Walking through a minibinder design against a CYTH domain protein

A phenylalanine on a β-strand lies at the heart of this site on a CYTH domain-containing protein from Pseudomonadota, with a helix and a glutamate-bearing strand nearby. The binder is a 73-residue miniprotein built from strands. Nothing here is measured at the bench: structures and binding effects alike are computed.

Target sequence: MPIENERKFVLNDDGNVEPRLAKAPDVTSSFLRQAYLDAPGLRIRSVQIGRQLKHIFTYKREIAGQVVEIETEIAAADFESLWTQRRESLQKARYSWPDGRFHWDVDFFKTDDGRTYFAMAEVEMPENDTTPPPLAARLAPHFLAEAPHRDPRFTSKRLSDPVFAEALLAGIRAKGRVE

Starting binder: SVNIVRIRAKENPKIKQEGKDKPYELPKGESKEFRVLSLSLEKDKDGDLYVSLKLKDDDGNKFEYKIPFPKDK

Predicted structure:
């Protein structure tokens, strides 16, 4: 079984985490609009960093034991055309920084009117790295629980539903762990 | 660049190549990179949606990859 190359950490957002990350000089802020389309494995995402906007088309499928991976920037018009075929959609503010051989992303999932309903950090580990990092020191005071490996409840697709995500978060807060 | 196909199993993926009688097949365990020339959302003869990607390799050969949407719509 291949080793999972990322870890996910649910954060207890007290309203101060995002502003601190936004001010940090080593942190890149981006705003993402994302949709999962009716075609399985097909995702589109717009990424805004400052005044720059780009649109990413991602398709990943294993069909009859064959892996197809497509990721490319697409024109805004093509993004908008594909957006009409969305099933699950979400928006989130993302805060990213490198940490030696690791890469951190912290996502604040937002309702349409901009309210944060779920906050989660992900650390991407290098290929074949089996040594987990410590939780980043800037995140440690806000740690609530680590998500189990490959748990589908902690995918952006599932967390795109604020009702589901809020219930998941409430359960984690009540128990102090993921069940 | 775009990584379009990664092969891990028994059958080679088949990618339609313009001007050829048979599709292009990748050898097992290999991948091929393409530049994306265009993307369009189209309907097939039955009215079912698909995404068509027009691709070009480093040698100038042109290909099409189709991603179908489910037919129950």
């Amino acid at each position: 079984m291949p080793i999972e190359n990322e870890r996910k950490f649910v954060l207890n957002d007290d309203g101060n985490v995002e502003p601190r990350l936004a001010k940090a000089p080593d942190v890149t802020s981006s705003f993402l609009r994302q949709a999962y389309l009716d075609a399985p494995g097909l995702r589109i995402r717009s990424v805004q960093i400052g005044r720059q906007l780009k649109h990413i088309f991602t398709y990943k499928r294993e069909i009859a034991g064959q892996v197809v991976e497509i990721e490319t920037e697409i024109a805004a018009a093509d993004f908008e055309s594909l957006w009409t075929q969305r099933r699950e959609s979400l928006q989130k503010a993302r805060y990213s920084w490198p940490d030696g051989r690791f890469h951190w992303d912290v996502d604040f999932f937002k309702t349409d009117d901009g309210r944060t309903y779920f906050a989660m950090a992900e650390v991407e580990m290098p290929e074949n790295d089996t040594t987990p990092p410590p939780l980043a020191a800037r995140l440690a005071p806000h740690f609530l629980a680590e998500a189990p490996h490959r748990d589908p409840r902690f995918t952006s697709k599932r967390l795109s539903d604020p009702v589901f995500a809020e219930a998941l978060l409430a359960g984690i807060r009540a128990k102090g762990r993921v069940e | 660049s775009v990584n379009i196909v990664r092969i891990r199993a028994k059958e080679n993926p088949k990618i339609k190549q313009e001007g050829k009688d048979k599709p292009y097949e990748l050898p097992k365990g290999e991948s091929k990179e393409f530049r994306v020339l265009s993307l369009s959302l189209e309907k097939d003869k039955d009215g079912d949606l698909y995404v068509s990607l027009k691709l070009k390799d480093d040698d100038g050969n042109k290909f099409e990859y189709k991603i179908p949407f489910p037919k129950d719509k």

That phenylalanine, target Phe57, meets binder strands 4, 5 and 6, while strand 1 runs beside target Val67. Each step mutates the parent, the best binder so far, and its mutations carry forward only if the variant becomes the new parent.

We begin with Leu49→Lys/Pro68→Leu. In strand 5, Leu49 grazes target Gln85; in strand 6, Pro68 grazes target Ala39. Relative to the parent, the pair seems in the model to favor complex formation strongly, giving a new parent. Lys49 hydrogen-bonds to Gln85, Leu68 stays marginal, and binder Lys10 gains a salt bridge to target Glu62. A polar partner plausibly suits the glutamine, though neither mutation is isolated.

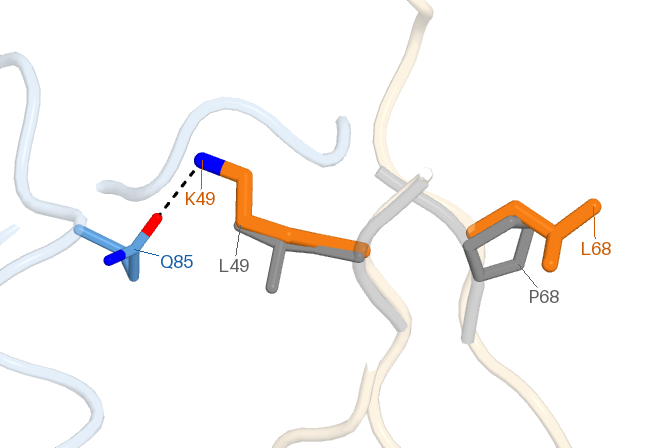
Leu49→Lys/Pro68→Leu with target Gln85; old side chains are gray, new ones orange and target residues blue. Throughout, dashed lines are the polar contacts of just the one model drawn; only those that persist from model to model count as bonds in the text.

Next is Arg6→Glu/Glu11→Ala. Arg6, in strand 1, makes backbone and salt-bridge contacts with target Glu69; loop residue Glu11 bonds to the backbone of target Gly65. Carrying both mutations, the binder is greatly impaired in predicted binding. These backbone bonds survive, but the salt bridge goes, and the facing glutamates may repel.

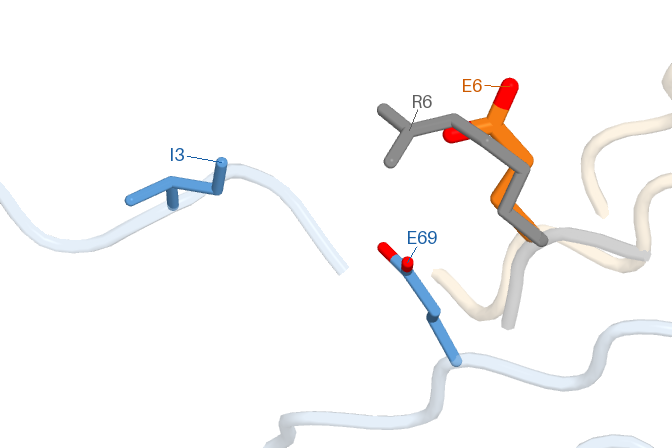
Arg6→Glu with target Ile3 and Glu69.

In Arg8→Phe/Glu25→Lys, Arg8 lies against target Val67 and pairs with its backbone, while Glu25, in strand 3, has no lasting contact. Compared with the parent, the variant's predicted binding is judged worse. Phe8 keeps the same contacts and Lys25 adds none, leaving the decline unexplained.

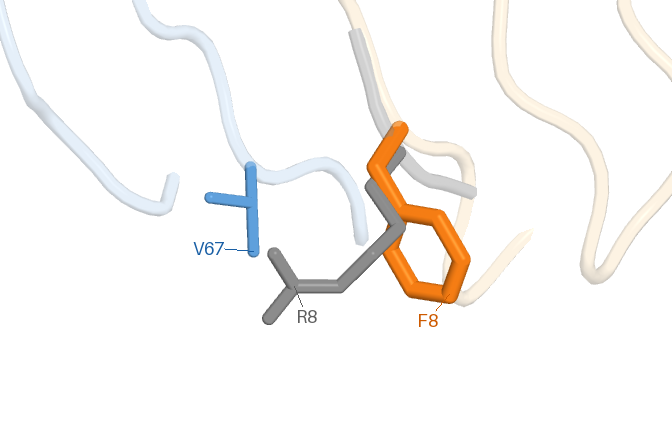
Arg8→Phe with target Val67.

Val5→Ala/Arg6→Gln/Ile7→Val alters a stretch of strand 1 touching target Gln66, Val68, Glu69 and Ile70. The computed call is that binding is down. All three replacements only skim the target, suggesting that shortening them together loosens the strand pairing.

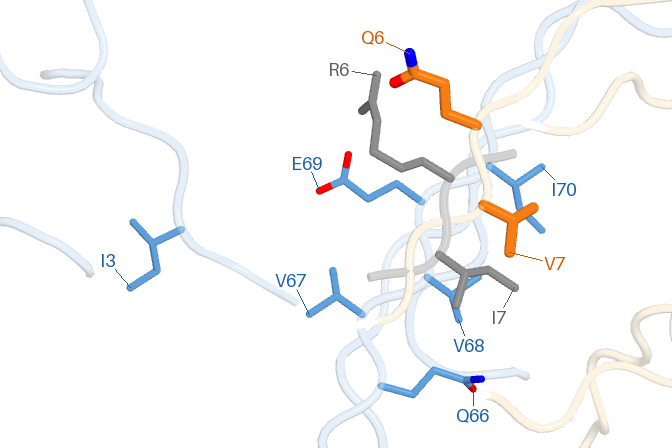
Arg6→Gln/Ile7→Val with target Gln66 through Ile70.

Pro13→Ala/Leu53→Thr/Phe69→Ile changes a strand 2 contact with target Gln66, a strand 5 contact with target Ile70, and a loop contact with target Leu37, Ala39 and Leu42. The model suggests affinity is higher than before, and this becomes the parent. Ala13 keeps its contact, Thr53 and Ile69 largely withdraw, and binder Val2 and Tyr65 gain packing. Smaller side chains may let other parts settle closer.

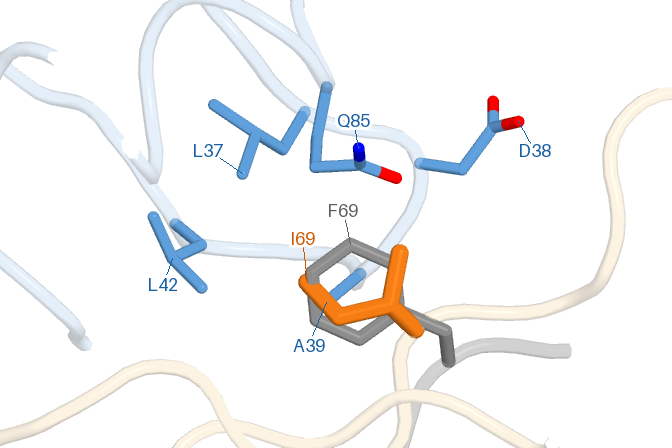
Phe69→Ile with target Leu37, Ala39 and Leu42.

In Ile4→Met/Arg6→Gln/Tyr65→Leu, Ile4 pairs with the backbone of target Glu71, Arg6 bridges to target Glu69, and Tyr65, in strand 6, covers target Tyr59 and Val68. The set seems to leave modelled complex formation about unaffected, so the parent stays. Backbone pairing persists without the salt bridge, and Leu65 shifts to target Ile70. The bridge may be dispensable, or its loss offset.

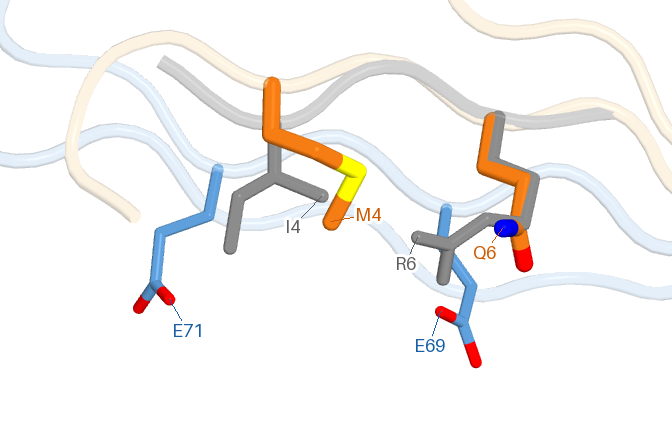
Arg6→Gln/Ile4→Met with target Glu69 and Glu71.

Consider Ala9→Asn/Lys49→Arg. Ala9 brushes target Gly65, and Lys49 bonds to target Gln85. With these mutations, the binder's expected binding is severely impaired. Arg49 preserves its contacts and Asn9 touches little, but binder Glu11 loses its backbone bond to Gly65. Asparagine may disturb the end of strand 1, although arginine could also contribute.

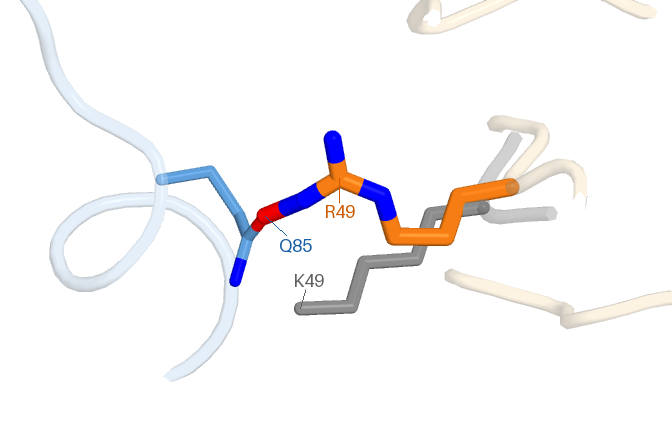
Lys49→Arg with target Gln85.

Ile4→Leu/Glu11→Leu/Ile67→Leu changes the backbone partners of target Glu71 and Gly65, plus a strand 6 residue resting on target Phe57 and Tyr59. Against the parent, predicted binding is judged far worse. The leucines retain those contacts, but binder Tyr65 loses Tyr59 amid other shifts. Side-chain shape may matter, though no cause stands out.

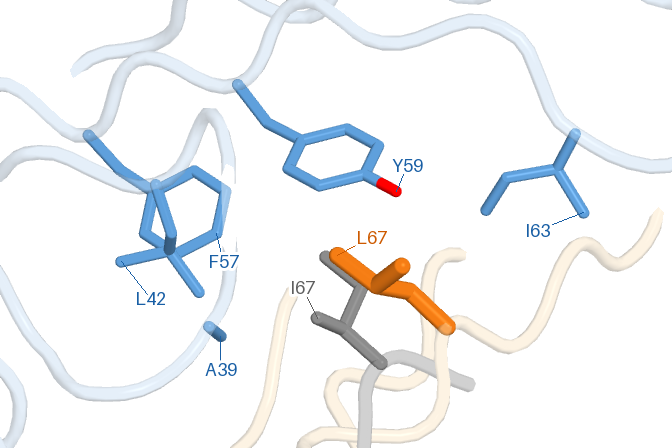
Ile67→Leu with target Phe57 and Tyr59.

In Asn3→Met/Arg8→Lys/Leu39→Lys, Asn3 skims target Glu71 and Thr72, Arg8 meets target Val67, and Leu39, in strand 4, sits against target Phe57 and Ile74. The prediction is that binding is sharply down. The binder can no longer be placed reliably, so new contacts are unknown. Burying a charge in that hydrophobic patch is a plausible cause.

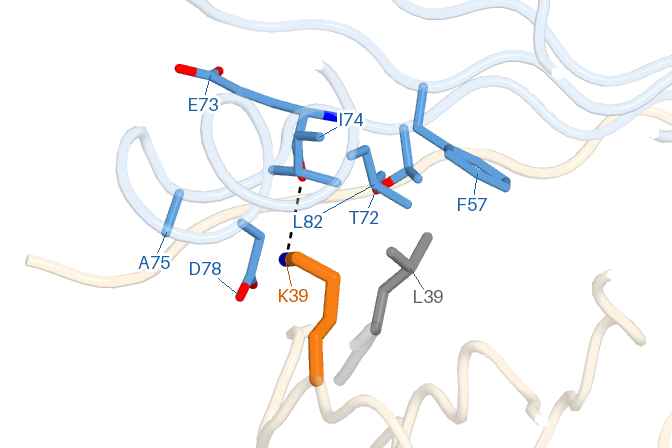
Leu39→Lys with target Phe57, Ile74 and Leu82.

Now take Val5→Ile/Ile7→Leu/Lys10→Asp. Val5 touches target Ile70, Ile7 spans target Gln66 and Val68, and loop residue Lys10 bridges to target Glu62. The model puts affinity far lower than before. Ile5 holds its contact, Leu7 loses Gln66, and Asp10 keeps only a backbone bond. An acid near Glu62 probably turns attraction into repulsion.

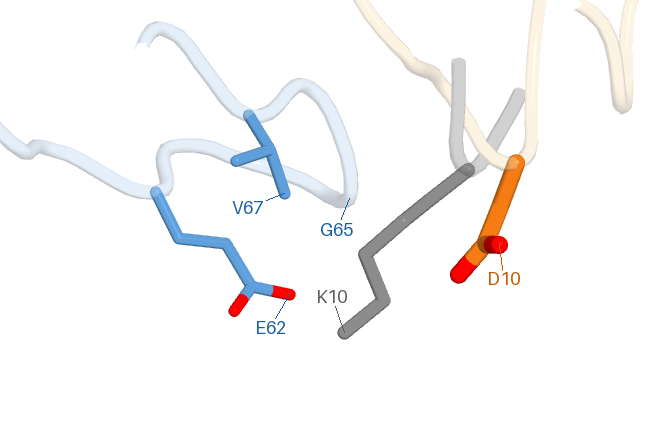
Lys10→Asp with target Glu62, Gly65 and Val67.

In Val2→Ile/Lys49→Leu/Tyr65→Glu, Val2 lies along target Glu71 through Glu73, Lys49 bonds to target Gln85, and Tyr65 covers target Tyr59 and Val68. The trio is predicted to disfavor complex formation strongly. Ile2 reaches target Ile56, but Leu49 loses the hydrogen bond and Glu65 disengages. Those losses likely outweigh the added packing.

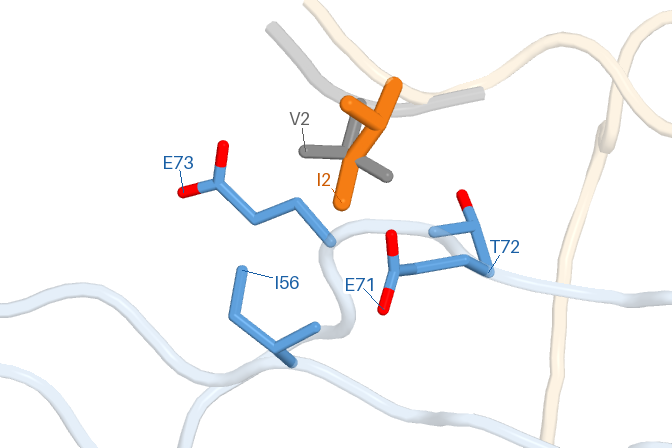
Val2→Ile with target Ile56 and Glu71 through Glu73.

Ile4→Val/Arg6→Ala/Leu41→Lys changes the partners of target Glu71 and Glu69, and a strand 4 leucine touching Leu82 and Gln85 on the target helix. So mutated, the binder is heavily impaired in computed binding. Backbone pairing remains, Ala6 forfeits the salt bridge, and Lys41 hydrogen-bonds to target Ser81 and Gln85. Binder Leu39 and Lys49 lose some packing, perhaps costing more than the new bonds repay.

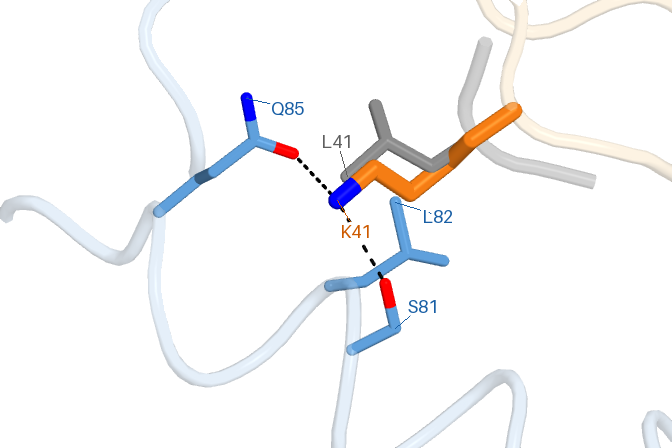
Leu41→Lys with target Ser81, Leu82 and Gln85.

Ile4→Asn/Arg8→Met/Ile69→Gly replaces the backbone partners of target Glu71 and Val67, and a loop residue loosely near target Ala39. Its modelled binding is judged roughly equivalent, and the parent stays. Both backbone bonds persist and Gly69 remains peripheral. Backbone bonds need no particular side chain, which may explain the tolerance.

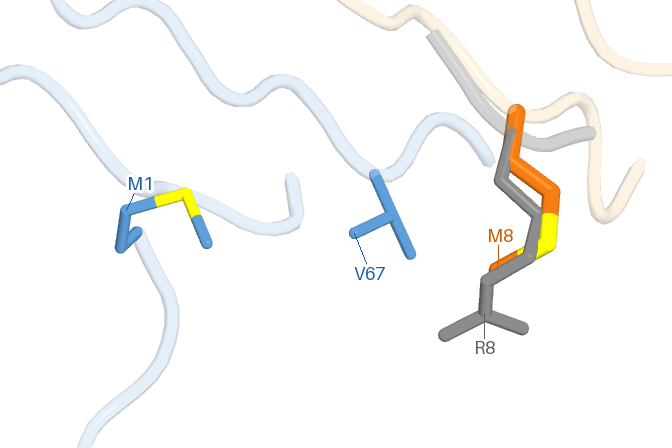
Arg8→Met with target Met1 and Val67.

In Lys49→Gln/Ile67→Phe, the lysine engages target Gln85 and the isoleucine meets target Phe57 and Tyr59. The model's call is that binding is down. Gln49 keeps the hydrogen bond without the packing. Phe67 additionally reaches target Ile70, but binder Ile7, Leu41 and Tyr65 lose contacts, so the ring may crowd the interface.

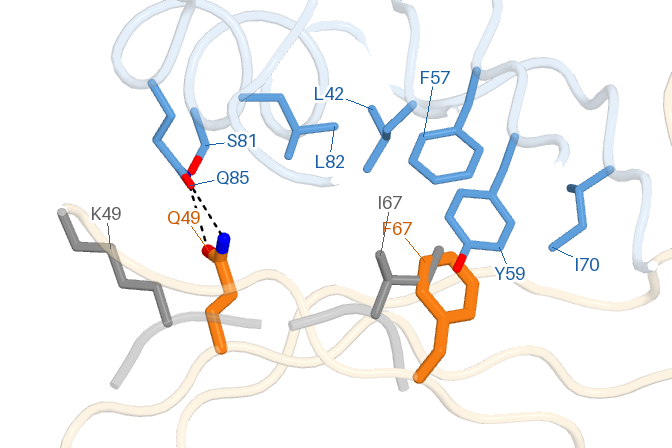
Ile67→Phe/Lys49→Gln with target Phe57, Tyr59, Ile70 and Gln85.

Asn3→Arg/Ala13→Arg/Leu39→Glu alters a light touch on target Glu71 and Thr72, a contact with target Gln66, and the packing against target Phe57 and Ile74. The model suggests affinity is much lower, and finds no dependable arrangement of the complex. Both charges at binder position 39 now accompany this result, suggesting a need for a hydrophobic residue, though neither is tested alone.

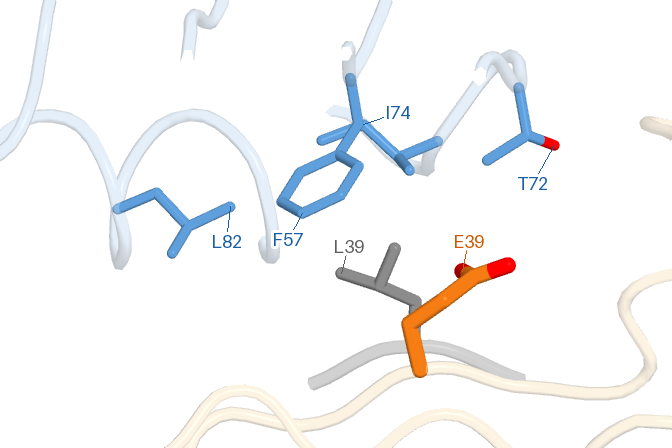
Leu39→Glu, laid onto the parent's pose, with target Phe57, Thr72, Ile74 and Leu82.

In Ile4→Thr/Arg8→His/Asp72→Arg, the first two residues pair with target Glu71 and Val67. Loop residue Asp72 bridges to target Arg87 but sits near the like charge of target Asp38. The set seems to favor complex formation in the model and becomes the parent. Thr4 and His8 keep the backbone pairing. Arg72 bridges to Asp38 and bonds to the backbones of target Gln85 and Arg86, plausibly outweighing its closeness to positive Arg87, though its share is not isolated.

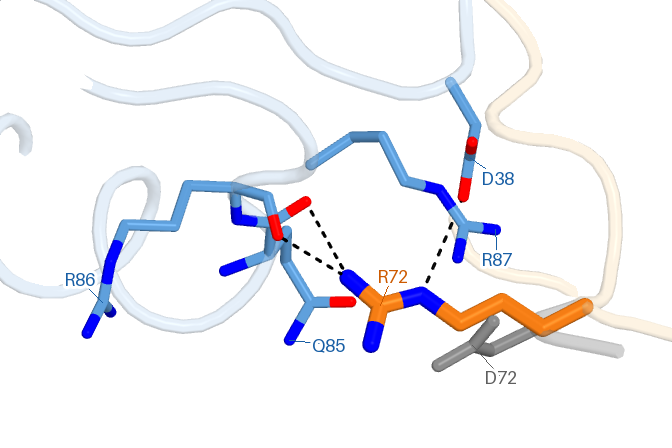
Asp72→Arg with target Asp38, Gln85, Arg86 and Arg87.

In Glu11→Asp/Val51→Ile/Leu68→Lys, Glu11 bonds to target Gly65, Val51 in strand 5 touches target Phe57, and Leu68 grazes target Ala39. Carrying these, the binder is greatly impaired in predicted binding. Those contacts remain and Ile51 adds target Leu82, while binder Val2 and Leu41 lose contacts. Extra bulk may shift the sheet, but the evidence is thin.

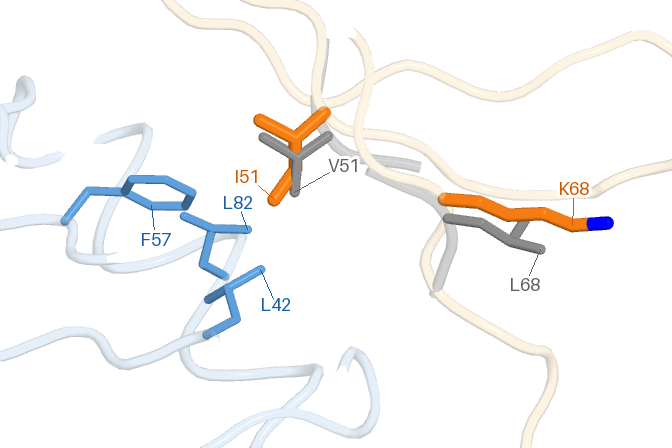
Val51→Ile/Leu68→Lys with target Leu42, Phe57 and Leu82.

Ile7→Leu/Arg72→Ile changes the residue spanning target Gln66 and Val68 and the one bridging to target Asp38. Against the parent, computed binding is judged far worse. Leu7 again loses Gln66, and Ile72 merely leans on target Arg87. Losing arginine's polar bonds probably hurts, and the leucine may too.

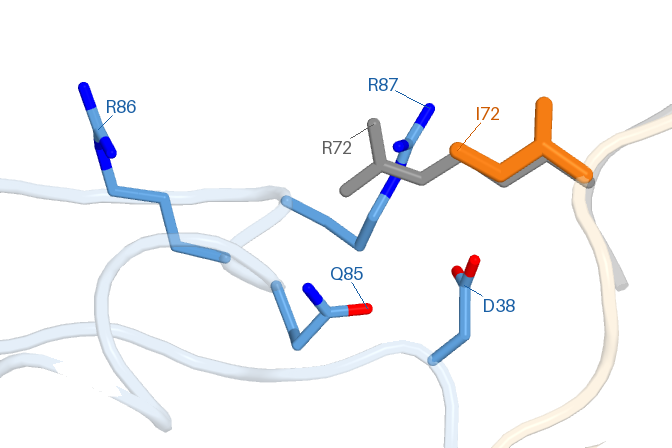
Arg72→Ile with target Asp38, Gln85, Arg86 and Arg87.

The best design therefore carries Leu49→Lys/Pro68→Leu, Pro13→Ala/Leu53→Thr/Phe69→Ile and Ile4→Thr/Arg8→His/Asp72→Arg. It is predicted to bind far better than the start, with a confidently modelled interface.

Final binder: SVNTVRIHAKENAKIKQEGKDKPYELPKGESKEFRVLSLSLEKDKDGDKYVSTKLKDDDGNKFEYKILIPKRK

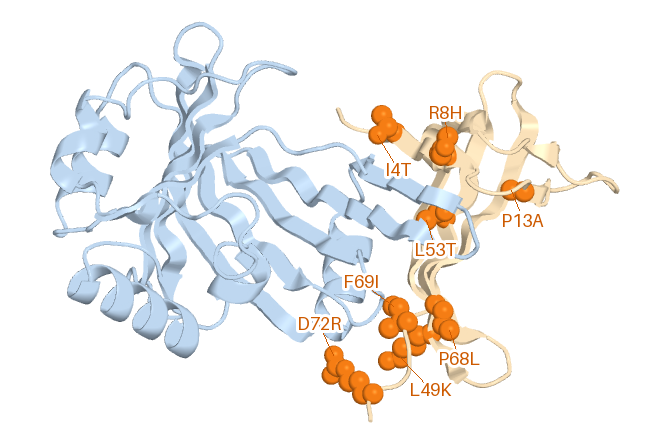
The final complex, with the target pale blue, the binder pale orange and mutated side chains as orange spheres.

The predictions favor a binder whose first strand and flanking loops pair with the target backbone from Gly65 to Glu73. Binder positions 4 and 8 accept several side chains, while the best designs retain Val5, Ile7 and a small Ala9. Around target Phe57, Tyr59 and the helix, they keep binder Leu39, Leu41, Val51, Tyr65 and Ile67 as a hydrophobic surface. At its rim they favor complementary polar groups: binder Lys10 for target Glu62, Lys49 for target Gln85, Arg72 for target Asp38 and, less certainly, Arg6 for target Glu69.

Because the mutations come in groups, each preference is an inference. With that caution, the predictions argue against acids at binder positions 6, 10 and 65, charges at 39 and 41, and extra bulk at 51 and 67.